# Editing a minibinder against the protease Prp

The target is the ribosomal processing cysteine protease Prp from Bacillota: MIDITVMDGDKGYKSLKCAGHADYDEYGKDVVCSAVSMLVINTVNGIEKLTDTVLKVTNSNSKDGMLEVVFPNETGKDATLLIDSMILGIKNVIKQYGDGFVSLKIV

The starting binder has 81 residues: SKIEFEGPGFLFEEQQNLYKAVKERVKDDPEKMKELEEVNKQLNEIIDRIKENSDGDKYEVSAKDYIKLNELALEMIAIPQ

Modelled complex:
């Protein structure tokens, strides 16, 4: 299962964590794992390149599907929109493939 | 402080994994294979554009390409369904 956790703060999001494997299929055949990874990676890169939000990668291991990012000053309006867009995309993946492979939690 | 995600390498790897995963599911369906190759061509064009805008270990993505990447990834996973 891929566990996606977004931590909500006072004015924006505090952190984003993506960890694990979808186990939908074998490695290299896992549509769910690869699609979620692309959405998350693209979003983090978009936040860094397109917004003023400060981010720090506190854990990154592409081999194990591990990515943890913190926003020390929380996300601004633009970065919040990008994360909300990512959340909609992940909900779409869950809708298409079922909730047994991807867990999305906003805490 | 700027964070380097090892550039487009991670994005490119996941794009290839996604393509391979969908291809395995639709390889026996010529119409779905054609659709897959068309979507993958568009994804590759965006990835190539990101690589061209990279400065060694750093890369840049336009807002247009950011949005399109997400759309194409979701479109690709819909093909086997």
């Amino acid at each position: 299962m891929i566990d996606i956790t977004v931590m909500d703060g006072d004015k924006g999001y505090k952190s984003l964590k993506c960890a694990g494997h979808a186990d939908y299929d074998e490695y290299g055949k896992d549509v769910v794992c690869s699609a979620v990874s692309m959405l998350v990676i693209n979003t983090v890169n978009g936040i860094e390149k397109l917004t003023d939000t400060v981010l720090k990668v506190t854990n990154s291991n592409s081999k194990d599907g591990m990515l943890e990012v913190v926003f020390p000053n929380e996300t601004g309006k633009d970065a919040t929109l990008l994360i909300d867009s990512m959340i909609l995309g992940i909900k779409n993946v869950i809708k298409q493939y079922g909730d047994g492979f991807v867990s999305l939690k906003i805490v | 402080s700027k964070i380097e995600f090892e550039g487009p390498g991670f994005l490119f790897e996941e794009q290839q994994n996604l393509y391979k995963a969908v291809k395995e599911r639709v390889k026996d369906d010529p119409e779905k294979m054609k659709e897959l190759e068309e979507v993958n061509k568009q994804l590759n064009e965006i990835i190539d554009r990101i690589k061209e805008n990279s400065d060694g270990d750093k890369y840049e993505v336009s807002a247009k390409d950011y949005i399109k990447l997400n759309e194409l990834a979701l479109e690709m996973i819909a093909i086997p369904q």

The site is largely helical, running from the target's Val31 past Met38 and Asn42 to Lys49, with Val93 and Tyr97 alongside. All structures and outcomes here are computed, not measured. Each mutant is compared with the working design, the best so far. Edited residues belong to the binder, and the residues they touch belong to the target.

## 1. Position 66

The first mutant has tryptophan in place of Tyr66, which in helix 3 hydrogen-bonds to Asn42 and Leu82 and packs against Thr43, Gly46 and Leu50. Predicted affinity is lower, and the edit is dropped. No reliable pose emerges; the larger ring may not fit.

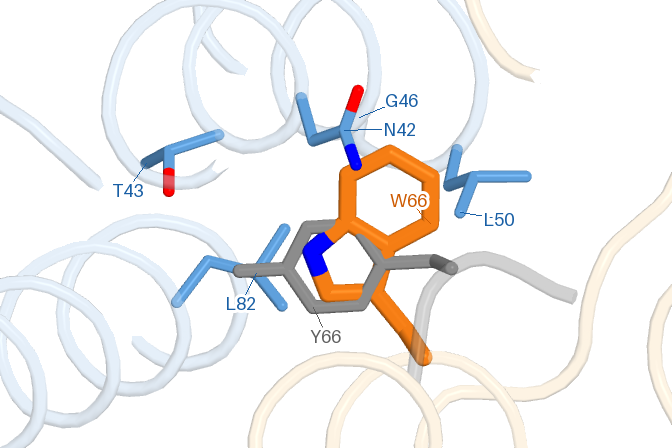
Tryptophan in place of Tyr66 near Asn42 and Leu82, with the old side chain gray, the new orange and target residues blue. In every panel, a dashed line is a polar contact in that particular model; some don't hold up in repeat predictions, and the text doesn't count them.

## 2. Position 59

Aspartate goes in place of Tyr59, a loop residue hydrogen-bonded to Asn45 and Lys49. This is predicted to stabilize the complex greatly, and it becomes the working design. Asp59 makes no lasting contact, but the binder shifts, and its Gly7 and Asn53 gain backbone hydrogen bonds to Asn45 and Lys49. Removing the ring perhaps allows better seating.

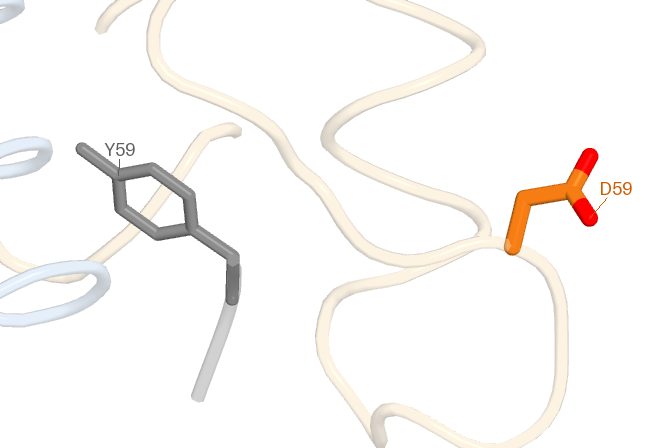
Aspartate in place of Tyr59, with the old binder laid onto the new pose.

## 3. Positions 4 and 70

Leucine goes in place of Glu4, a loop residue grazing Ile41, and serine in place of Asn70, which touches Leu39 and hydrogen-bonds to Asn42. Predicted affinity is higher, and both edits carry forward. Leu4 packs against Val44, plausibly suiting that nonpolar surface, while Ser70 retains the hydrogen bond. Their contributions cannot be separated.

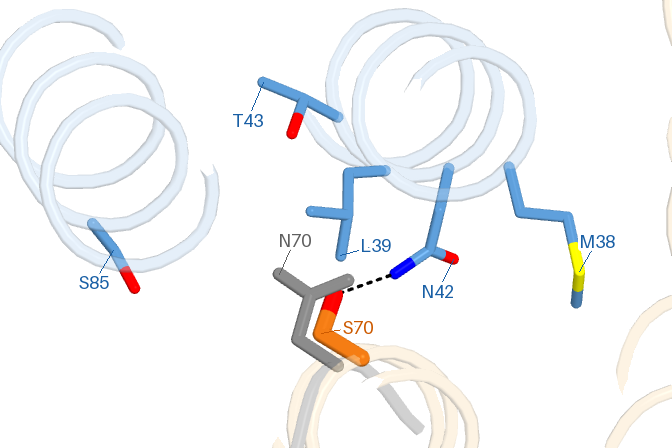
Serine in place of Asn70, near Leu39 and Asn42.

## 4. Position 17

Phenylalanine goes in place of Asn17, which only brushes Ser34 from helix 1. The edit is expected to hurt badly and is discarded. The ring reaches Tyr24 and Asp30, though a greasy group may be a poor neighbor for aspartate.

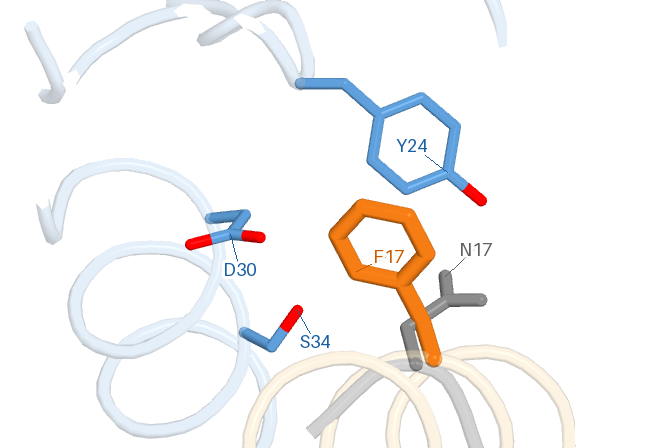
Phenylalanine in place of Asn17, with Tyr24, Asp30 and Ser34.

## 5. Positions 11 and 53

This mutant has asparagine in place of Leu11, which rests on Met38 and Ile41, and aspartate in place of Asn53, the helix 2 partner of Lys49. Predicted affinity is far lower, so neither stays. Asp53 forms a salt bridge with Lys49, but Asn11 loses steady contact. The lost hydrophobic packing may outweigh the charge pair.

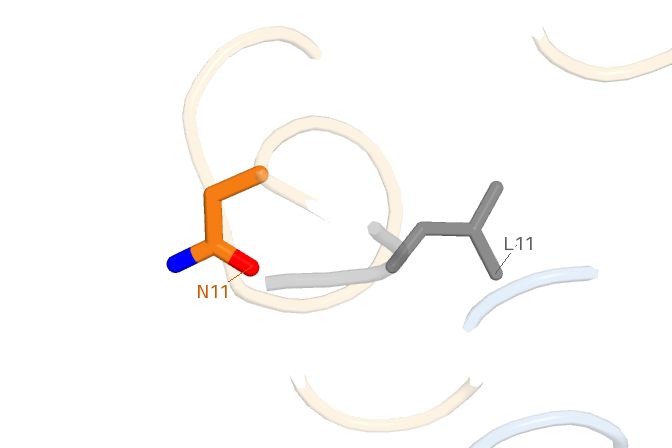
Asparagine in place of Leu11, with the old binder overlaid on the new pose.

## 6. Position 10

Tryptophan goes in place of Phe10, now barely reaching Ile41 from helix 1. Predicted affinity hardly moves, and Phe10 stays. Trp10 packs against Ile41, Ser62, Gly65 and Leu67, a gain possibly offset by the binder's Pro8 losing its backbone hydrogen bond to Ser62.

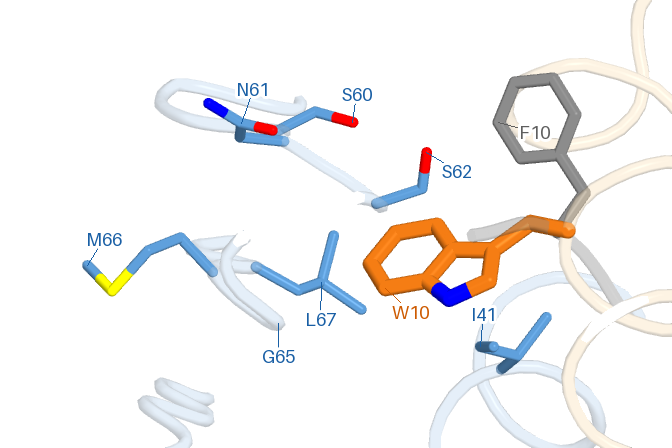
Tryptophan in place of Phe10, near Ile41, Ser62 and Leu67.

## 7. Position 69

Next comes alanine in place of Leu69, which leans on Asn42 from helix 3. It is predicted to destabilize the complex strongly and is rejected. Alanine scarcely reaches Asn42, probably leaving a gap.

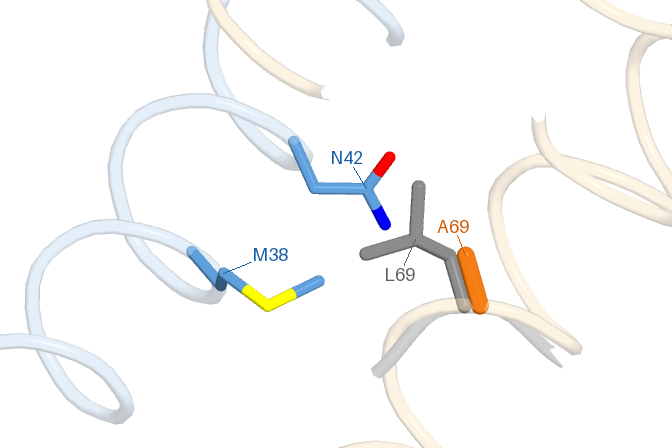
Alanine in place of Leu69, with Met38 and Asn42.

## 8. Position 25

Glutamine goes in place of Arg25, a helix 1 residue that packs against Tyr27 and forms a salt bridge with Asp30. Predicted affinity is lower, so arginine remains. Gln25 only grazes Val31, and losing the charge pair is a likely cost.

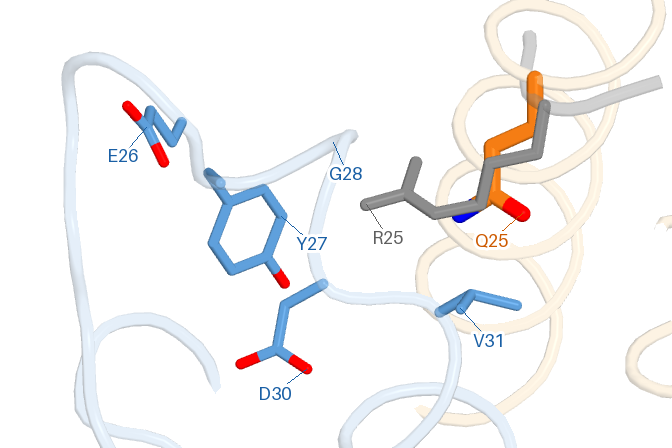
Glutamine in place of Arg25, near Tyr27, Asp30 and Val31.

## 9. Position 18

Methionine goes in place of Leu18, nestled from helix 1 among Val31, Ser34, Ala35 and Met38. Though conservative, the edit is expected to hurt severely and is dropped. The new side chain misses Val31, suggesting that leucine's branched shape matters.

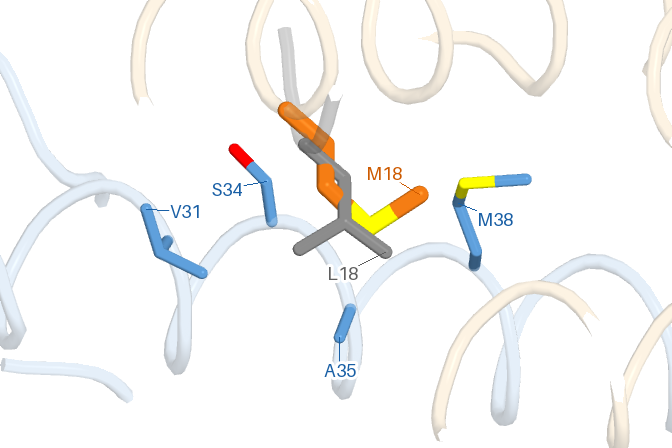
Methionine in place of Leu18, with Val31, Ser34, Ala35 and Met38.

## 10. Positions 22 and 63

Alanine goes in place of Val22, which touches Val31, and serine in place of Ala63, which skims Leu50 from helix 3. Predicted affinity is much lower, and both are discarded. Ser63 packs against Leu50, while Ala22 nearly loses Val31. Thinner cover there may be responsible, although neither edit is tested alone.

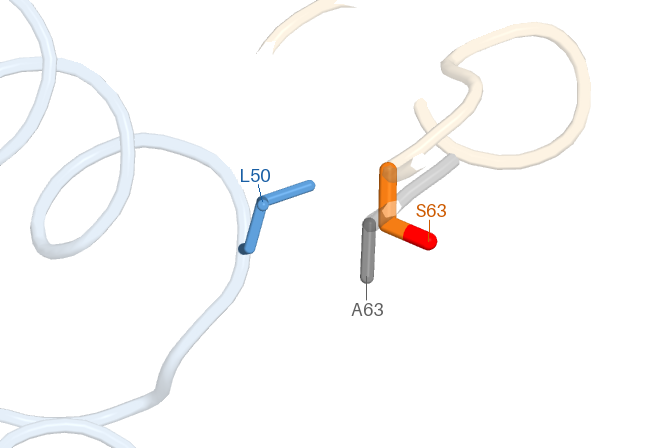
Serine in place of Ala63, beside Leu50.

## 11. Positions 21 and 63

Here proline goes in place of Ala21, which meets Asp30 and Val31, and valine in place of Ala63, near Leu50. The pair is predicted to destabilize the complex greatly and is set aside. Pro21 touches Lys29 and Val31, and Val63 reaches Leu50 and Leu82. Proline lacks a backbone hydrogen-bond donor and may distort helix 1.

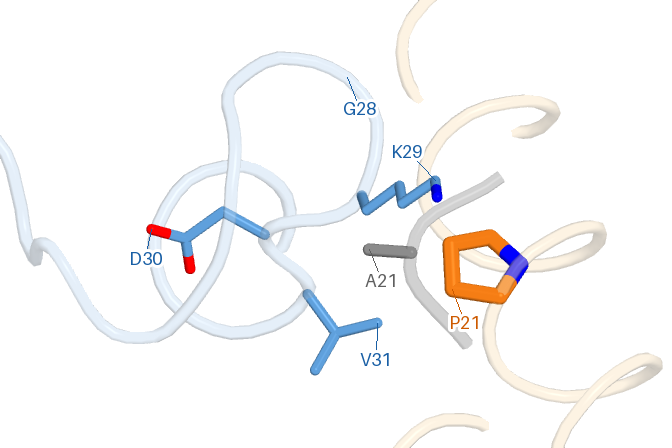
Proline in place of Ala21, near Lys29, Asp30 and Val31.

## 12. Positions 18 and 70

Aspartate goes in place of Leu18, by Val31 and Met38, and leucine in place of Ser70, hydrogen-bonded to Asn42. Predicted affinity is far lower, and neither is kept. The pose becomes uncertain. Either burying a charge or removing the hydrogen-bonding hydroxyl could explain this.

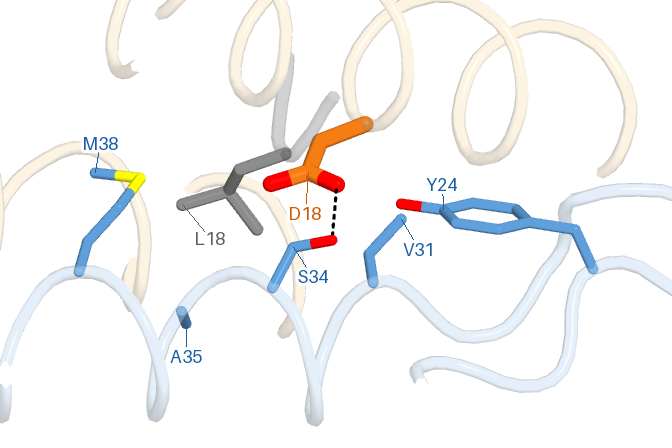
Aspartate in place of Leu18, near Val31, Ala35 and Met38.

## 13. Position 43

Arginine goes in place of Leu43, which packs against Met38 from helix 2. This is expected to hurt a great deal, so leucine stays. Arg43 finds no steady partner, and its charge probably suits this hydrophobic spot poorly.

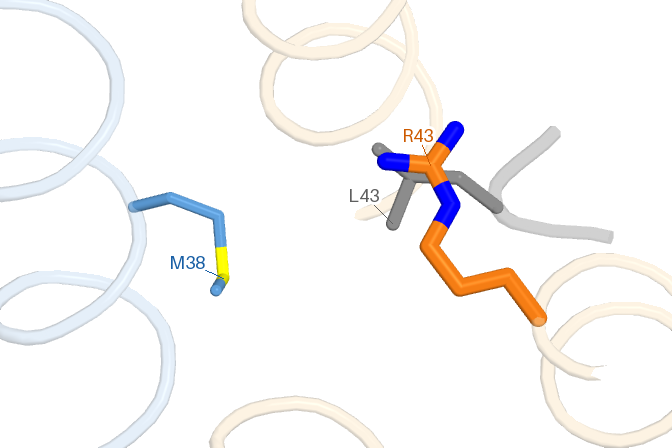
Arginine in place of Leu43, with Met38.

## 14. Positions 63 and 77

This mutant has arginine in place of Ala63, near Leu50, and alanine in place of Ile77, which packs against Val31, Val93 and Tyr97 from helix 3. Predicted affinity is higher, making this the working design. Arg63 lies against Leu50, and Ala77 keeps only the backbone hydrogen bond to Tyr97. The binder's Gly56 and Lys58 gain hydrogen bonds to Lys49 and Thr51. These may contribute, but neither edit can be credited alone.

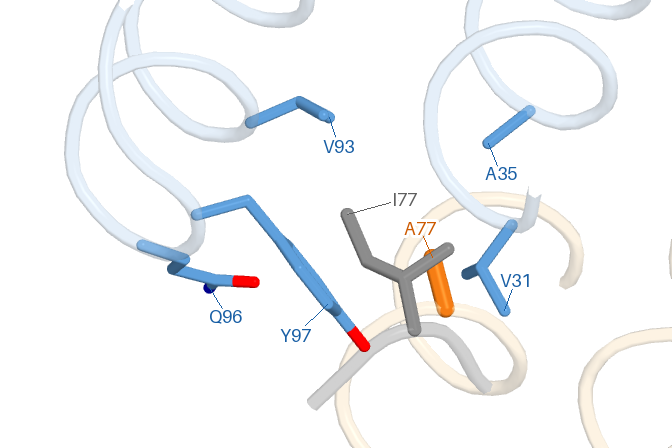
Alanine in place of Ile77, near Val31, Val93 and Tyr97.

## 15. Positions 21 and 69

Leucine goes in place of Ala21, against Asp30 and Val31, and phenylalanine in place of Leu69, against Asn42. Together they are predicted to destabilize the complex severely and are rejected. No dependable pose is found, perhaps because one or both larger side chains crowd the interface.

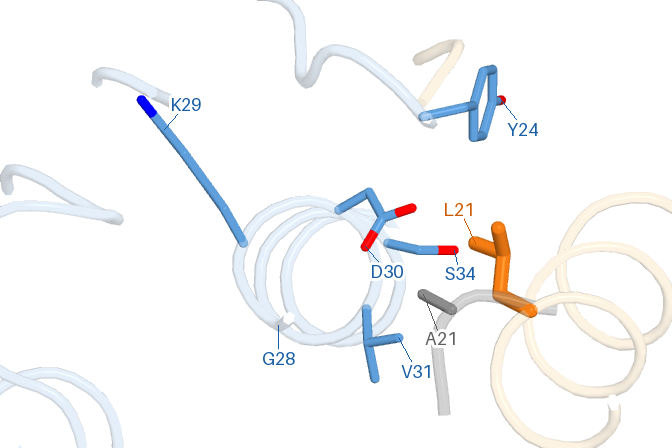
Leucine in place of Ala21, near Asp30 and Val31.

## 16. Position 2

Serine goes in place of Lys2, a loop residue just brushing Glu48. Predicted affinity is essentially unchanged, and lysine stays. Ser2 touches Glu48 just as lightly, so this side chain seems to matter little.

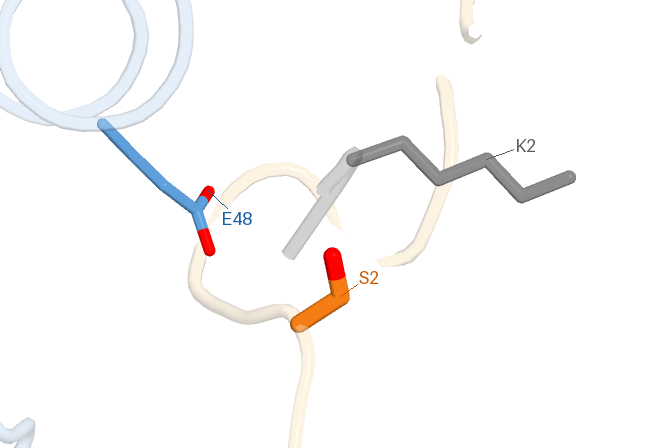
Serine in place of Lys2 near Glu48, with the old binder laid onto the new pose.

## 17. Positions 17 and 66

Histidine goes in place of Asn17, which grazes Ser34, and asparagine in place of Tyr66, now bonded through its backbone to Asn42 and packed against Asn45, Gly46, Lys49 and Leu50. The pair is expected neither to help nor hurt, and is not adopted. His17 makes only glancing contact. Asn66 adds hydrogen bonds to Asn42, which may compensate for lost packing.

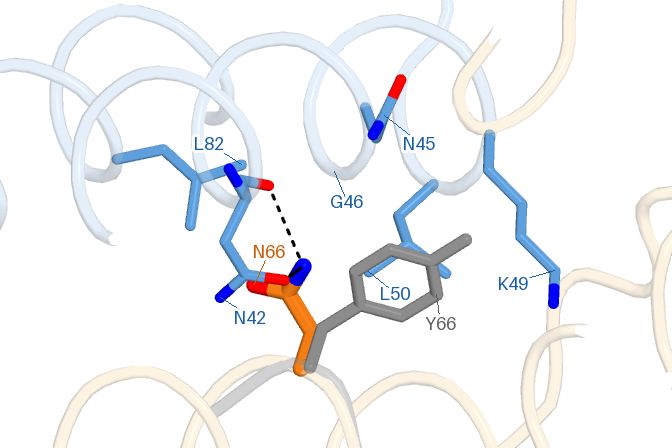
Asparagine in place of Tyr66, near Asn42, Gly46 and Leu50.

## 18. Positions 43 and 77

Phenylalanine goes in place of Leu43, on Met38, and histidine in place of Ala77, whose backbone bonds to Tyr97. Predicted affinity is much lower, and both are dropped. With no trustworthy pose to inspect, crowding by either ring is only a guess.

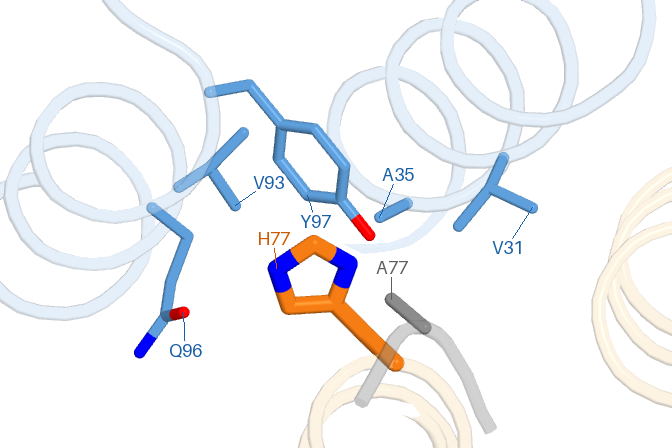
Histidine in place of Ala77, near Val93 and Tyr97.

## 19. Position 3

Phenylalanine goes in place of Ile3, a loop residue lying against Glu48 and Val57. Predicted affinity stays about level, and isoleucine remains. Phe3 has no steady contact, so this packing appears dispensable.

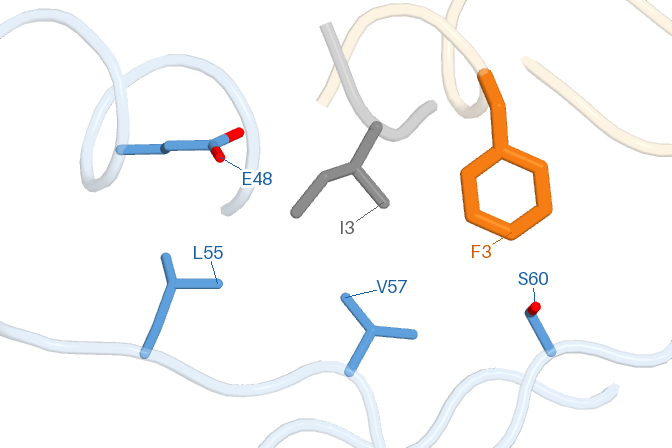
Phenylalanine in place of Ile3, near Glu48 and Val57.

## The resulting design

The best design, from mutant 14, carries Leu4, Asp59, Arg63, Ser70 and Ala77: SKILFEGPGFLFEEQQNLYKAVKERVKDDPEKMKELEEVNKQLNEIIDRIKENSDGDKDEVSRKDYIKLSELALEMAAIPQ

Its interface is modelled with confidence, and its predicted affinity is far higher than the starting binder's.

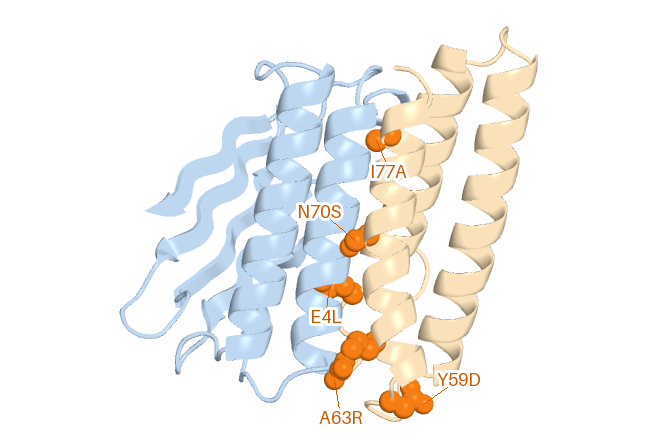
The final complex, with the target pale blue, the binder pale orange and changed side chains as orange spheres.

## What this target wants

The predictions favor close-fitting aliphatic side chains over the target's Val31, Met38, Ile41 and Asn42. Single edits support the binder's Leu18, Leu43 and Leu69; paired edits suggest keeping its Leu11, Val22 and small Ala21.

Among polar contacts, they favor binder Arg25 near the target's Asp30, a small hydrogen-bonding residue at binder position 70 facing Asn42, and backbone bonds to the target's Lys49 and Tyr97. Aspartate in place of Tyr59 gives the largest predicted gain, apparently by reseating the binder. Leu4 with Ser70, and Arg63 with Ala77, are favored as pairs, while binder positions 2, 3 and 10 tolerate the edits tried.

The predictions argue against charged or polar groups at the hydrophobic contacts, proline within helix 1, phenylalanine at binder position 17 and tryptophan at 66. Extra contacts alone do not ensure higher predicted affinity.